# Nanobody design against a DUF302 domain-containing protein from Bacillota

Target sequence: MDVKEKMAEHEIDFKTNFMILEVCNPQTANEVLSAHIEVGYFLPCKVVVYEKDEEVFIGTAKPGMLIGMMGYEDLNHIAMGVENVLIEAIDAAV

Starting nanobody, numbered sequentially along the chain: EVQLQASGGGLVQAGGSLRLSCAASGSNFSRYDFAWYRQSPGKERELVAKSRYGNTYYADSVKGRFTISNDAAKNTVDLQMNSLKPEDTAVYYCNADDPRFIFRSIGSGDVWGQGTQVTVSS

Co-folded model of the target and the binder:
């Protein structure tokens, strides 16, 4: 989603170039939701790309932090795996 | 921003031990997620151990043999490697990252820096 374009559709002059990208692994989503449906409050996982001070950034919230906030220790290994894949993908894109 | 330097690698016989050290400078040490990764020739870099505020994670291949530890007084993160096997041969990298977010500036290039070589002979 291009946030500036979306805001303009609603008559809002948003000043920042900001893109939201959904990232989805259906197998992983099924595993985490089957164990704890409340993980759905954080799904789908998102990667953001935005401008700040003439630089472009790419990033996401750490799945390990999100799962840790919820106390779902049985999901830590899945969250770590997803987090490591995201780190590798983001590092490759920069 | 934190600067990291990994050291302590070398050649060791199978069954032996090494202790790797990662020295951090510049920033508040306690604010980061610290991790040790390794990369063997022709393989993808893999997470070996991770430490976040008293919590630790280990890859199944090293669990029970490797121990990650933090020393905030010395600003170091160490990886104690025991019962080493030839398959542990790799370049080992340490990493410091924000505990809440993954984020990178596009155009920053490879952020891994130099690793330390561990070679385990049979």
């Amino acid at each position: 989603m291009d946030v500036k374009e979306k805001m303009a559709e609603h008559e809002i002059d948003f000043k920042t170039n900001f893109m939201i990208l959904e990232v989805c692994n259906p197998q992983t989503a099924n595993e985490v939701l089957s164990a704890h449906i409340e993980v759905g409050y954080f799904l789908p996982c998102k990667v953001v790309v935005y401008e700040k001070d003439e630089e472009v950034f790419i990033g996401t919230a750490k799945p390990g932090m999100l799962i840790g906030m919820m106390g779902y220790e049985d999901l830590n290994h899945i969250a770590m795996g997803v987090e490591n894949v995201l780190i590798e993908a983001i590092d490759a894109a920069v | 921003e934190v600067q990291l330097q990994a050291s302590g690698g070398g050649l060791v016989q199978a069954g032996g031990s090494l202790r790797l050290s990662c020295a951090a400078s510049g920033s508040n040490f306690s604010r980061y997620d610290f991790a040790w990764y390794r990369q063997s020739p022709g393989k993808e870099r893999e997470l070996v151990a991770k430490s976040r505020y008293g919590n630790t994670y280990y890859a199944d291949s090293v669990k029970g043999r490797f121990t990650i530890s933090n020393d905030a007084a010395k600003n170091t993160v160490d990886l104690q490697m025991n019962s080493l096997k030839p398959e542990d041969t790799a370049v080992y990298y340490c990493n410091a990252d924000d505990p809440r977010f993954i984020f990178r500036s596009i155009g920053s290039g490879d952020v891994w820096g130099q690793g330390t070589q561990v070679t385990v002979s049979s």

Every structure here is a prediction, and every outcome is inferred from those predictions rather than measured.

## Trial 1: Tyr57Arg, Phe101Pro, Gly107Pro and Ser108Thr

The starting nanobody is the first template. Its Tyr57, in CDR2, rests against target Met80. In CDR3, Phe101 lies on target Ala61, Gly107 has no consistent partner, and Ser108 grazes target Val94.

The variant scores below the template. It cannot be placed reliably on the target, and the loss cannot be assigned to any one mutation.

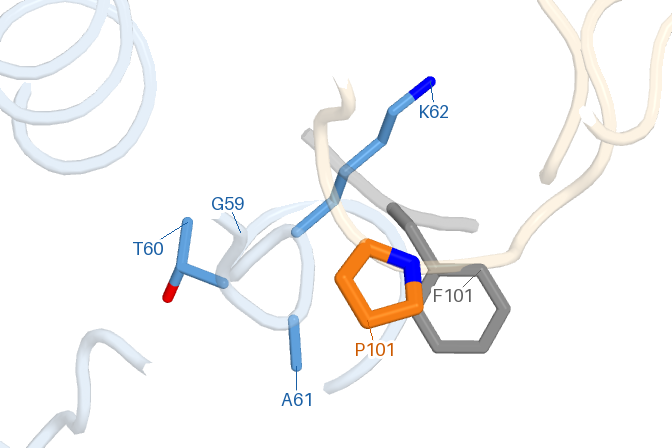
Phe101Pro near target Gly59, Thr60, Ala61 and Lys62, with the old side chain gray, the new one orange and target residues blue. The close-ups each come from a single predicted structure, whose polar contacts are dashed; only those that persist from model to model count as bonds in the text.

## Trial 2: Arg100Val

Arg100, in CDR3, forms a hydrogen bond with target Lys62, backbone to backbone.

This mutation is predicted to strengthen binding and becomes part of the template. Valine keeps the bond and adds contact with target Met65. A small nonpolar side chain probably suits the methionine, and removing a positive charge near Lys62 may also help.

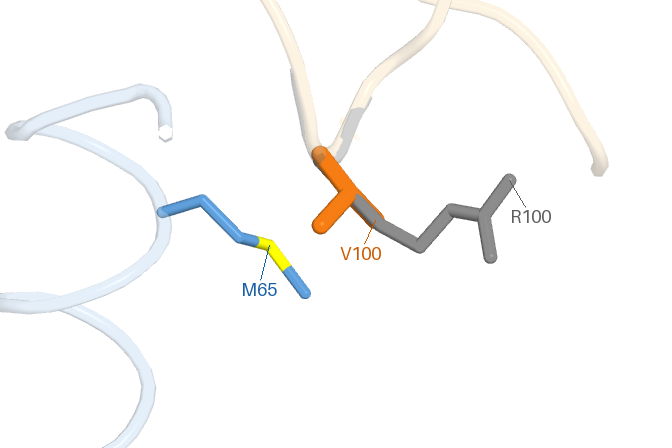
Arg100Val beside target Met65.

## Trial 3: Asp33Thr, Lys50Gln, Phe103Gly and Ser105Arg

Asp33, in CDR1, forms a salt bridge with target Lys62 and lies near target Glu83. Lys50, in CDR2, pairs with Glu83, touches target Met80 and sits near Lys62. In CDR3, Phe103 brushes target Ile58 and Gly59, while Ser105 hydrogen-bonds to target Glu55 and contacts target Phe57.

Together the mutations score far below the template, and no dependable complex emerges. Removing charged partners of both Lys62 and Glu83 is a plausible cause, though the CDR3 changes could contribute.

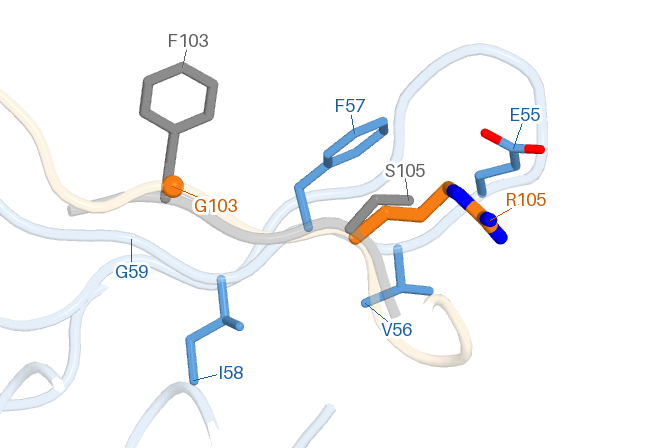
Ser105Arg and Phe103Gly along target residues Glu55 to Gly59.

## Trial 4: Arg104Lys

Arg104, in CDR3, pairs its backbone with target Ile58, lies across target Ile90 and Val94, and forms a salt bridge with target Asp91.

Lysine is predicted to weaken binding greatly, leaving the nanobody's placement uncertain. Since the charge is unchanged, the site probably depends on arginine's longer reach and its flat guanidinium group, which can grip a carboxylate with both oxygens engaged.

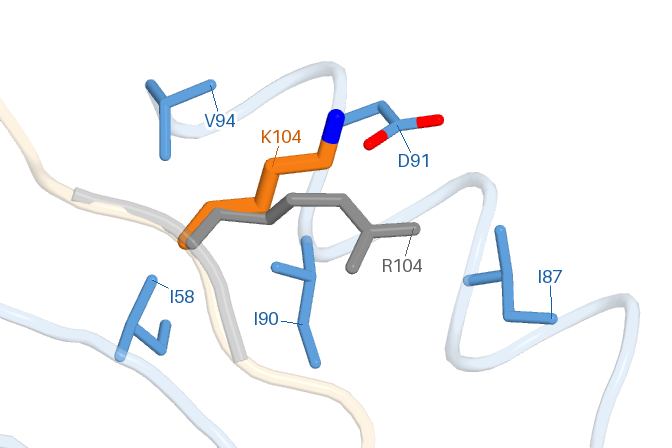
Arg104Lys among target Ile58, Ile87, Ile90, Asp91 and Val94.

## Trial 5: Arg52Tyr, Tyr57Asp, Asp97Ala and Ile106Arg

In CDR2, Arg52 forms a salt bridge with target Glu83, touches target Met65 and lies near target Lys62, while Tyr57 covers target His77 and Met80. In CDR3, Asp97 pairs with Lys62, and Ile106 bonds to the backbone of target Val56 and contacts both it and target Val94.

The combination scores below the template. Tyr52 meets target Gly64 and Met80, Asp57 keeps only Met80, and Ala97 and Arg106 merely skim target Lys62 and Glu55, respectively. Binder Asp33 also parts from Lys62, and binder Ile102 from target Leu86. The lost salt bridges and backbone pairing may share responsibility.

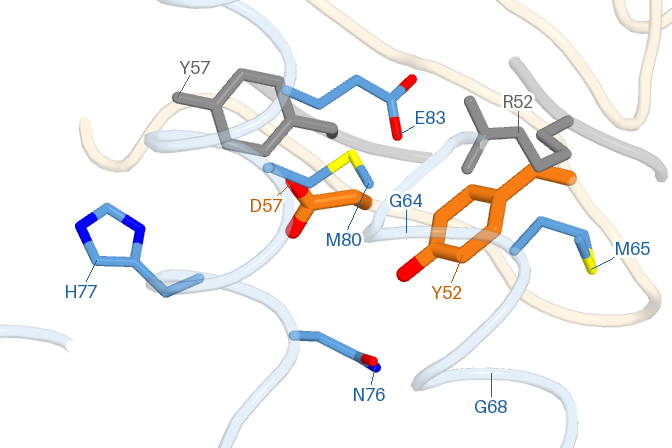
Arg52Tyr and Tyr57Asp near target Gly64, Met65, Asn76, His77, Met80 and Glu83.

## Trial 6: Phe103Asn

Phe103, in CDR3, makes only glancing contact with Ile58 and Gly59 on a target strand.

Asparagine scores above the template and is carried forward. It forms a hydrogen bond with target Tyr50. The ring apparently contributed little, whereas a short amide can find a polar partner here.

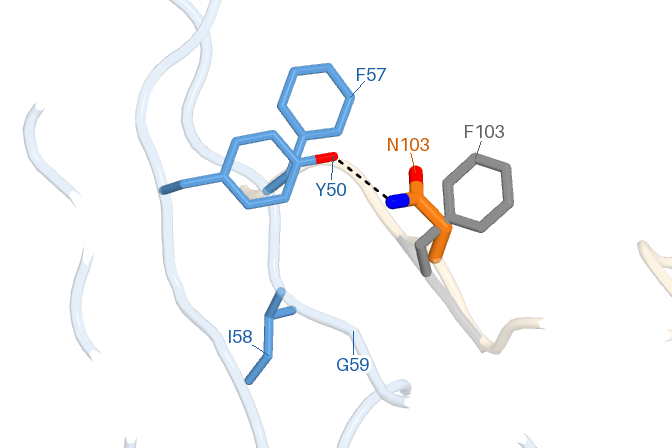
Phe103Asn near target Tyr50, Phe57, Ile58 and Gly59.

## Trial 7: Arg52His

The template's Arg52 pairs with target Glu83 and leans on target Met65, close to the like charge of target Lys62.

The variant scores far below the template. His52 still touches Met65, but the salt bridge is gone. Histidine is shorter and mostly neutral, and the likely problem is that nothing in this variant makes up for the lost bond.

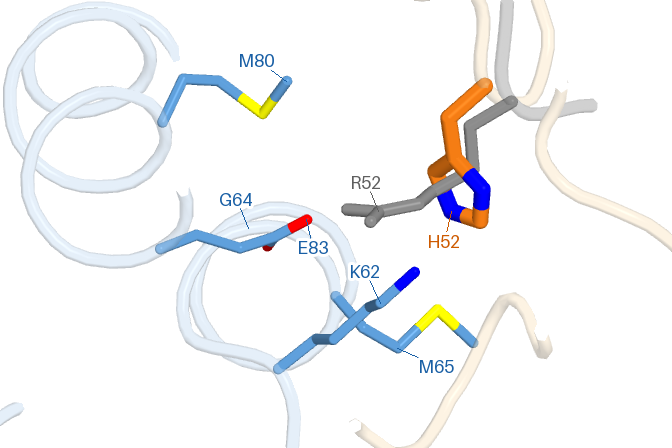
Arg52His near target Lys62, Gly64, Met65, Met80 and Glu83.

## Trial 8: Asp33Asn

Asp33 of CDR1 sits between opposite charges, attracted by target Lys62 and repelled by target Glu83.

A large weakening of binding is predicted, with no trustworthy arrangement of the complex. Asparagine keeps the shape but drops the charge, which suggests that the attraction outweighs the repulsion in this template.

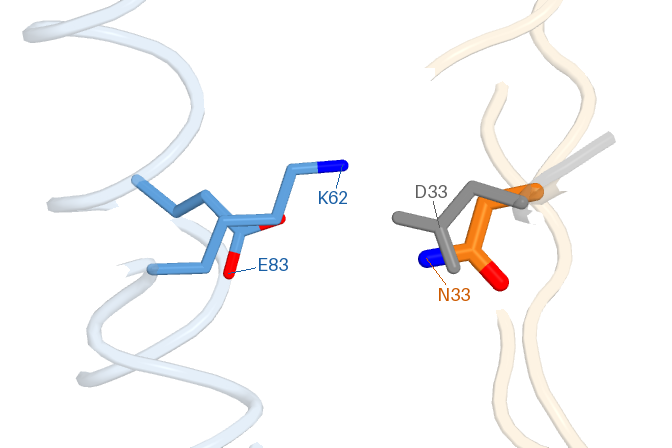
Asp33Asn with target Lys62 and Glu83.

## Trial 9: Phe101Ile

The ring of Phe101, in CDR3, rests on target Ala61.

Isoleucine scores below the template. It only brushes target Thr60, Ala61 and Lys62. A broad ring probably covers this stretch of strand better than a shorter, branched side chain does.

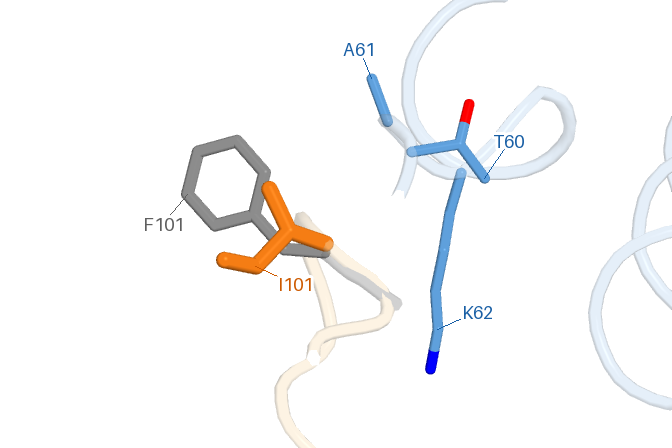
Phe101Ile beside target Thr60, Ala61 and Lys62.

## Trial 10: Asp97Gly

Asp97, near the start of CDR3, forms a salt bridge with target Lys62.

Glycine is predicted to weaken binding sharply. It has almost no contact with Lys62, and binder Ile102 slips away from target Leu86. The missing charge is the likeliest cause, and added flexibility may also loosen the loop.

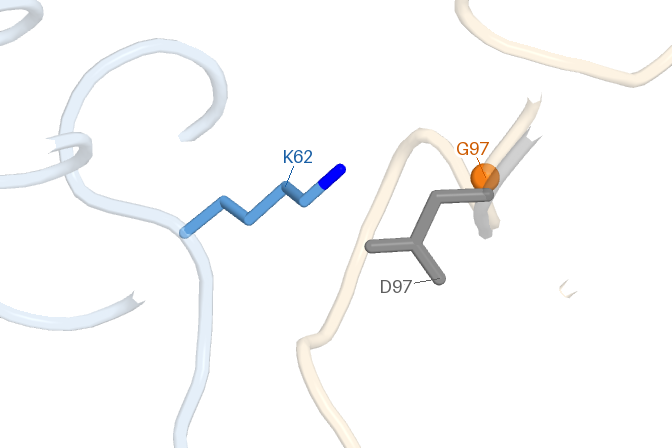
Asp97Gly beside target Lys62.

## Trial 11: Arg52Lys

Arg52 reaches from CDR2 to target Glu83, with target Met65 and Lys62 alongside.

With lysine, the design scores far below the template and has no reliable placement. Positive charge alone is evidently not enough. The salt bridge in this template may need arginine's length and hydrogen-bonding geometry.

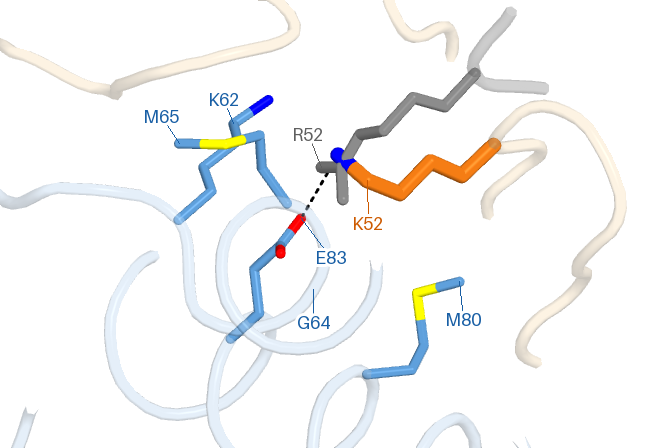
Arg52Lys near target Lys62, Gly64, Met65, Met80 and Glu83.

## Trial 12: Tyr57Arg

Tyr57 of CDR2 lies against Met80 on a target helix.

This mutation alone is predicted to weaken binding greatly. Arg57 finds no lasting partner, binder Asp33 leaves target Lys62 and Glu83, and binder Lys50 moves away from Lys62. Contact between the ring and the methionine probably helps seat this whole side of the nanobody.

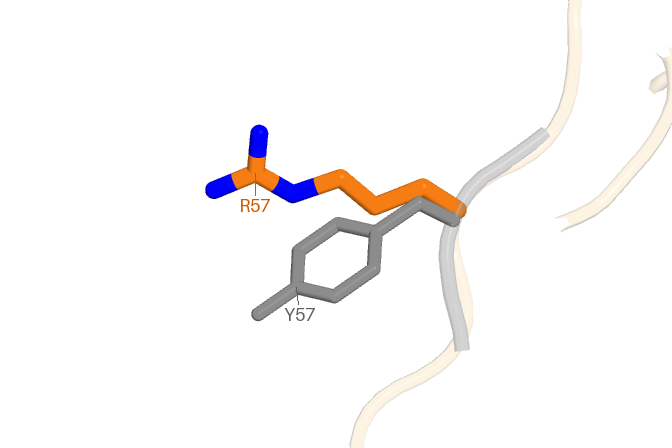
Tyr57Arg, with the old binder laid onto the new pose and no target residue close enough to draw.

## Trial 13: Ile102Thr

Ile102, in CDR3, bonds to the backbone of target Thr60. It also nestles among target Thr60, Lys62, Leu86, Ile87 and Ile90.

Threonine scores below the template. The backbone bond survives, but of the packing contacts only Ile87 remains. Binder Phe101 also loses target Ala61, and binder Lys50 shifts away from Lys62. A smaller, polar side chain seems a poor match for this largely hydrophobic pocket.

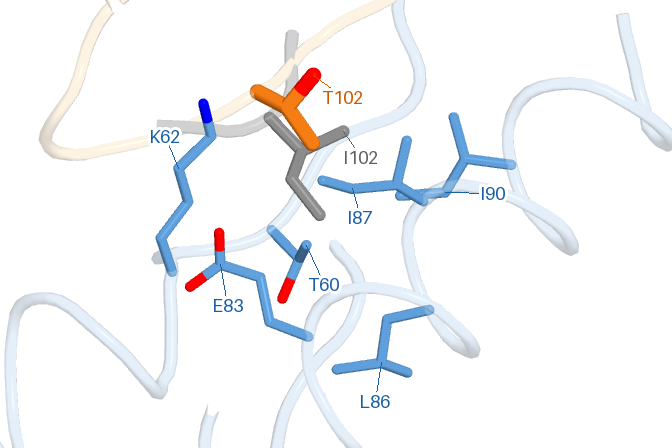
Ile102Thr among target Thr60, Lys62, Leu86, Ile87 and Ile90.

## Trial 14: Ile102Val

Ile102 occupies the pocket between Thr60 on the target strand and Leu86, Ile87 and Ile90 on the target helix.

Valine is predicted to weaken binding. It keeps the backbone bond and most of the packing but no longer reaches Leu86. Being nonpolar does not seem sufficient, as the pocket appears to need isoleucine's extra carbon.

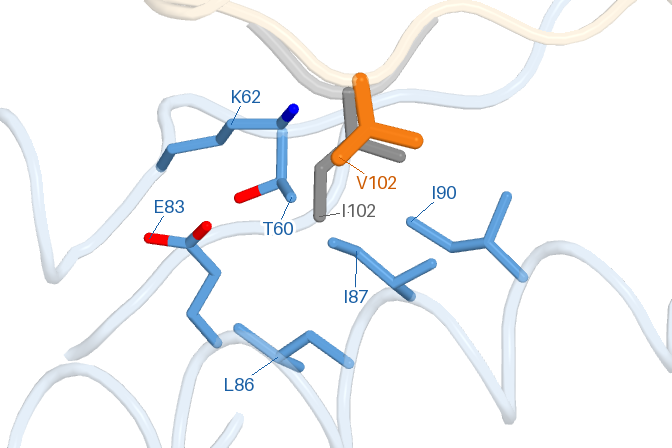
Ile102Val among target Thr60, Lys62, Leu86, Ile87 and Ile90.

## Trial 15: Ile106Trp

Ile106, in CDR3, pairs its backbone with target Val56 and touches target Val56, Ile58 and Val94.

The variant scores about level with the template, so isoleucine stays. Trp106 preserves these contacts and also lies against target Ala93, hydrogen-bonding to its backbone. The site has room for a large ring, but the contacts do not explain why it brings no gain.

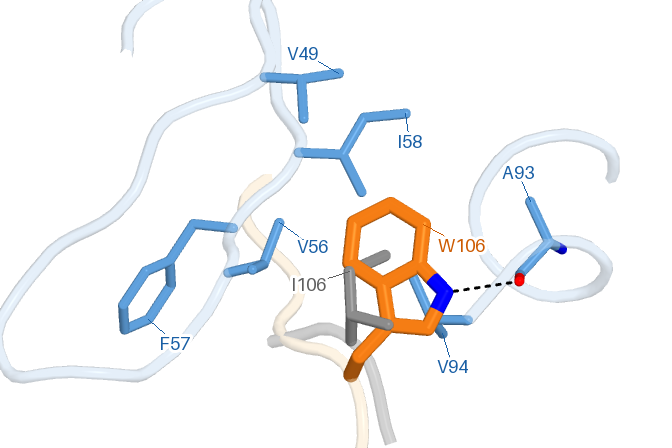
Ile106Trp near target Val56, Ile58, Ala93 and Val94.

## Trial 16: Asp98Met

Asp98, in CDR3, uses its backbone to hydrogen-bond with target Lys62.

Methionine scores far below the template, and the complex cannot be modelled with confidence. A backbone bond could in principle survive the swap, so that contact does not explain the result. Aspartate may shape the loop or add to the negative charge around Lys62.

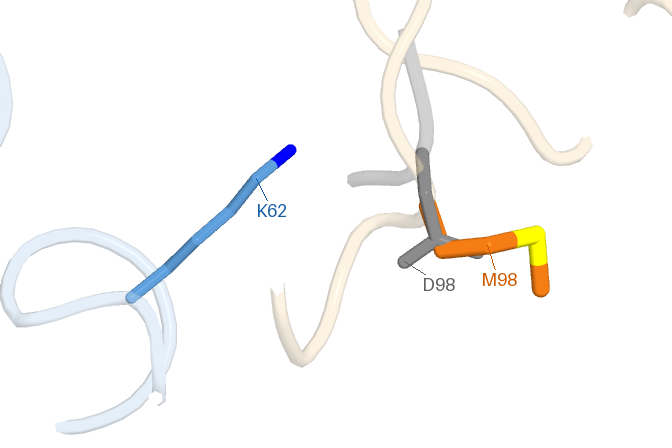
Asp98Met beside target Lys62.

## Trial 17: Arg52His, Asn55Gly, Gly107Arg and Ser108His

In CDR2, Arg52 pairs with target Glu83 beside target Met65 and Lys62, while Asn55 has no regular target contact. In CDR3, Gly107 and Ser108 just graze target Val94.

The combination is predicted to strengthen binding and becomes the template. His52 now lies against target Gly64 and Met80 and hydrogen-bonds to target Asn76. Gly55 makes no lasting contact, but binder Tyr53 reaches target Gly68 and Met69, and the backbone of binder Thr56 bonds to Asn76. Arg107, through its backbone, and His108 both hydrogen-bond to target Glu55, and His108 also touches target Phe57. Binder Asp33 leaves Lys62 and Glu83, and binder Arg104 leaves Val94.

Arg52His alone scored far below its template, so its effect depends on the accompanying mutations. Glycine may let CDR2 settle differently while the new CDR3 contacts offset the lost salt bridges, but no single mutation can be credited.

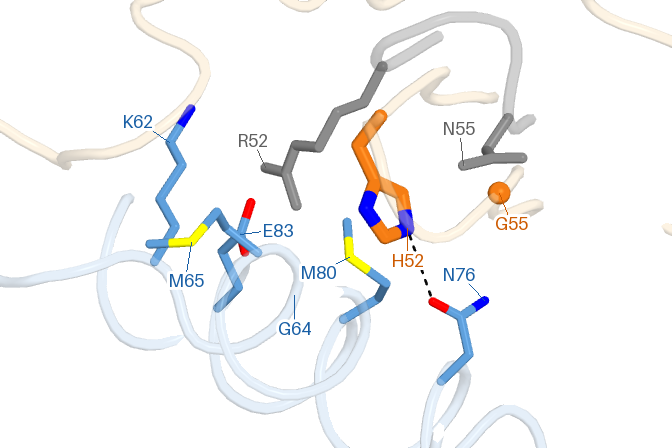
Arg52His and Asn55Gly near target Gly64, Met65, Asn76, Met80 and Glu83.

## Trial 18: Ile102Gly

In the current template, Ile102 still bonds to the backbone of target Thr60 and contacts target Thr60, Lys62, Leu86, Ile87 and Ile90.

Glycine scores far below the template. Only the backbone bond remains, and binder Asn103 loses its hydrogen bond to target Tyr50. Emptying the pocket costs more than threonine or valine did earlier, which supports the view that this side chain anchors the loop.

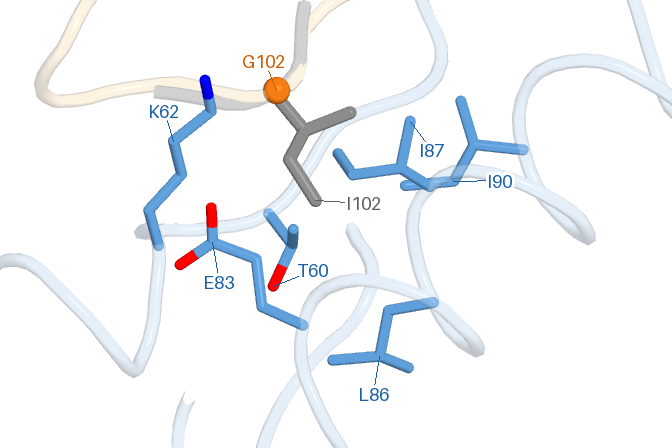
Ile102Gly among target Thr60, Lys62, Leu86, Ile87 and Ile90.

## Trial 19: Thr56Ile, Tyr57Phe, Asp97Asn and Arg104Tyr

In CDR2, the backbone of Thr56 bonds to target Asn76, and Tyr57 covers target His77 and Met80. In CDR3, Asp97 pairs with target Lys62. Arg104 pairs with target Asp91, touches target Ile90 and bonds to the backbone of target Ile58.

These mutations are predicted to weaken binding greatly, and they yield no dependable complex. Removing the charged partners of Lys62 and Asp91 is a likely cause, consistent with the single mutations at binder positions 97 and 104, although the effects cannot be separated.

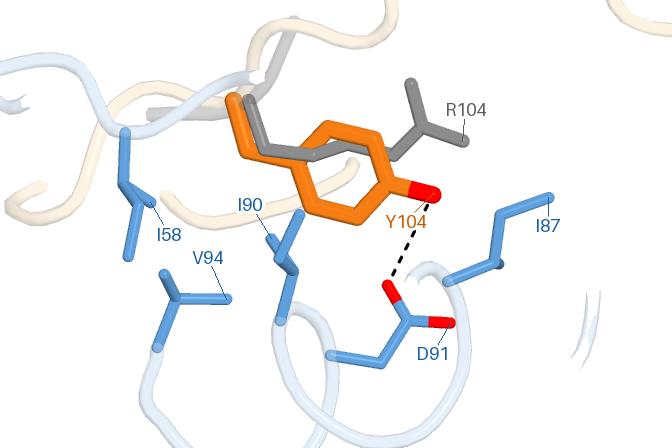
Arg104Tyr among target Ile58, Ile87, Ile90, Asp91 and Val94.

## The final design

The best design comes from trial 17 and carries Arg52His, Asn55Gly, Arg100Val, Phe103Asn, Gly107Arg and Ser108His. It scores far above the starting nanobody, and its interface is predicted with confidence.

Final sequence: EVQLQASGGGLVQAGGSLRLSCAASGSNFSRYDFAWYRQSPGKERELVAKSHYGGTYYADSVKGRFTISNDAAKNTVDLQMNSLKPEDTAVYYCNADDPVFINRSIRHGDVWGQGTQVTVSS

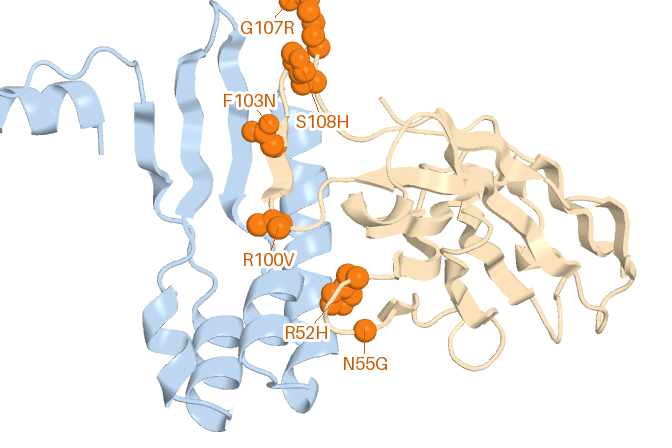
The final complex, with the target pale blue, the binder pale orange and side chains that differ from the start as orange spheres.

## What the target wants from a binder

The predictions favor a CDR3 that runs along the target's strand, with binder positions 100, 102 and 104 bonding to the backbones of target Lys62, Thr60 and Ile58. Binder position 102 does best with isoleucine filling the pocket at target Leu86, Ile87 and Ile90, and position 104 with arginine facing target Asp91. Aspartates are favored at binder positions 97 and 98, beside target Lys62. Valine suits binder position 100, an aromatic ring suits 101, and a short amide at 103 reaches target Tyr50. Binder position 106 accepts isoleucine or tryptophan.

On the helical side, the predictions favor binder Tyr57 against target Met80, and the best design retains binder Lys50 opposite target Glu83. Binder His52 is favored only in the combination with Gly55, Arg107 and His108, where CDR2 engages target Asn76 and CDR3 adds bonds to target Glu55. Before that combination, binder Arg52 and Asp33 both resist even conservative replacement.

The predictions argue against shrinking binder Ile102, putting a charge in place of binder Tyr57, removing the acidic side chains around target Lys62 without compensation, and treating lysine as interchangeable with arginine.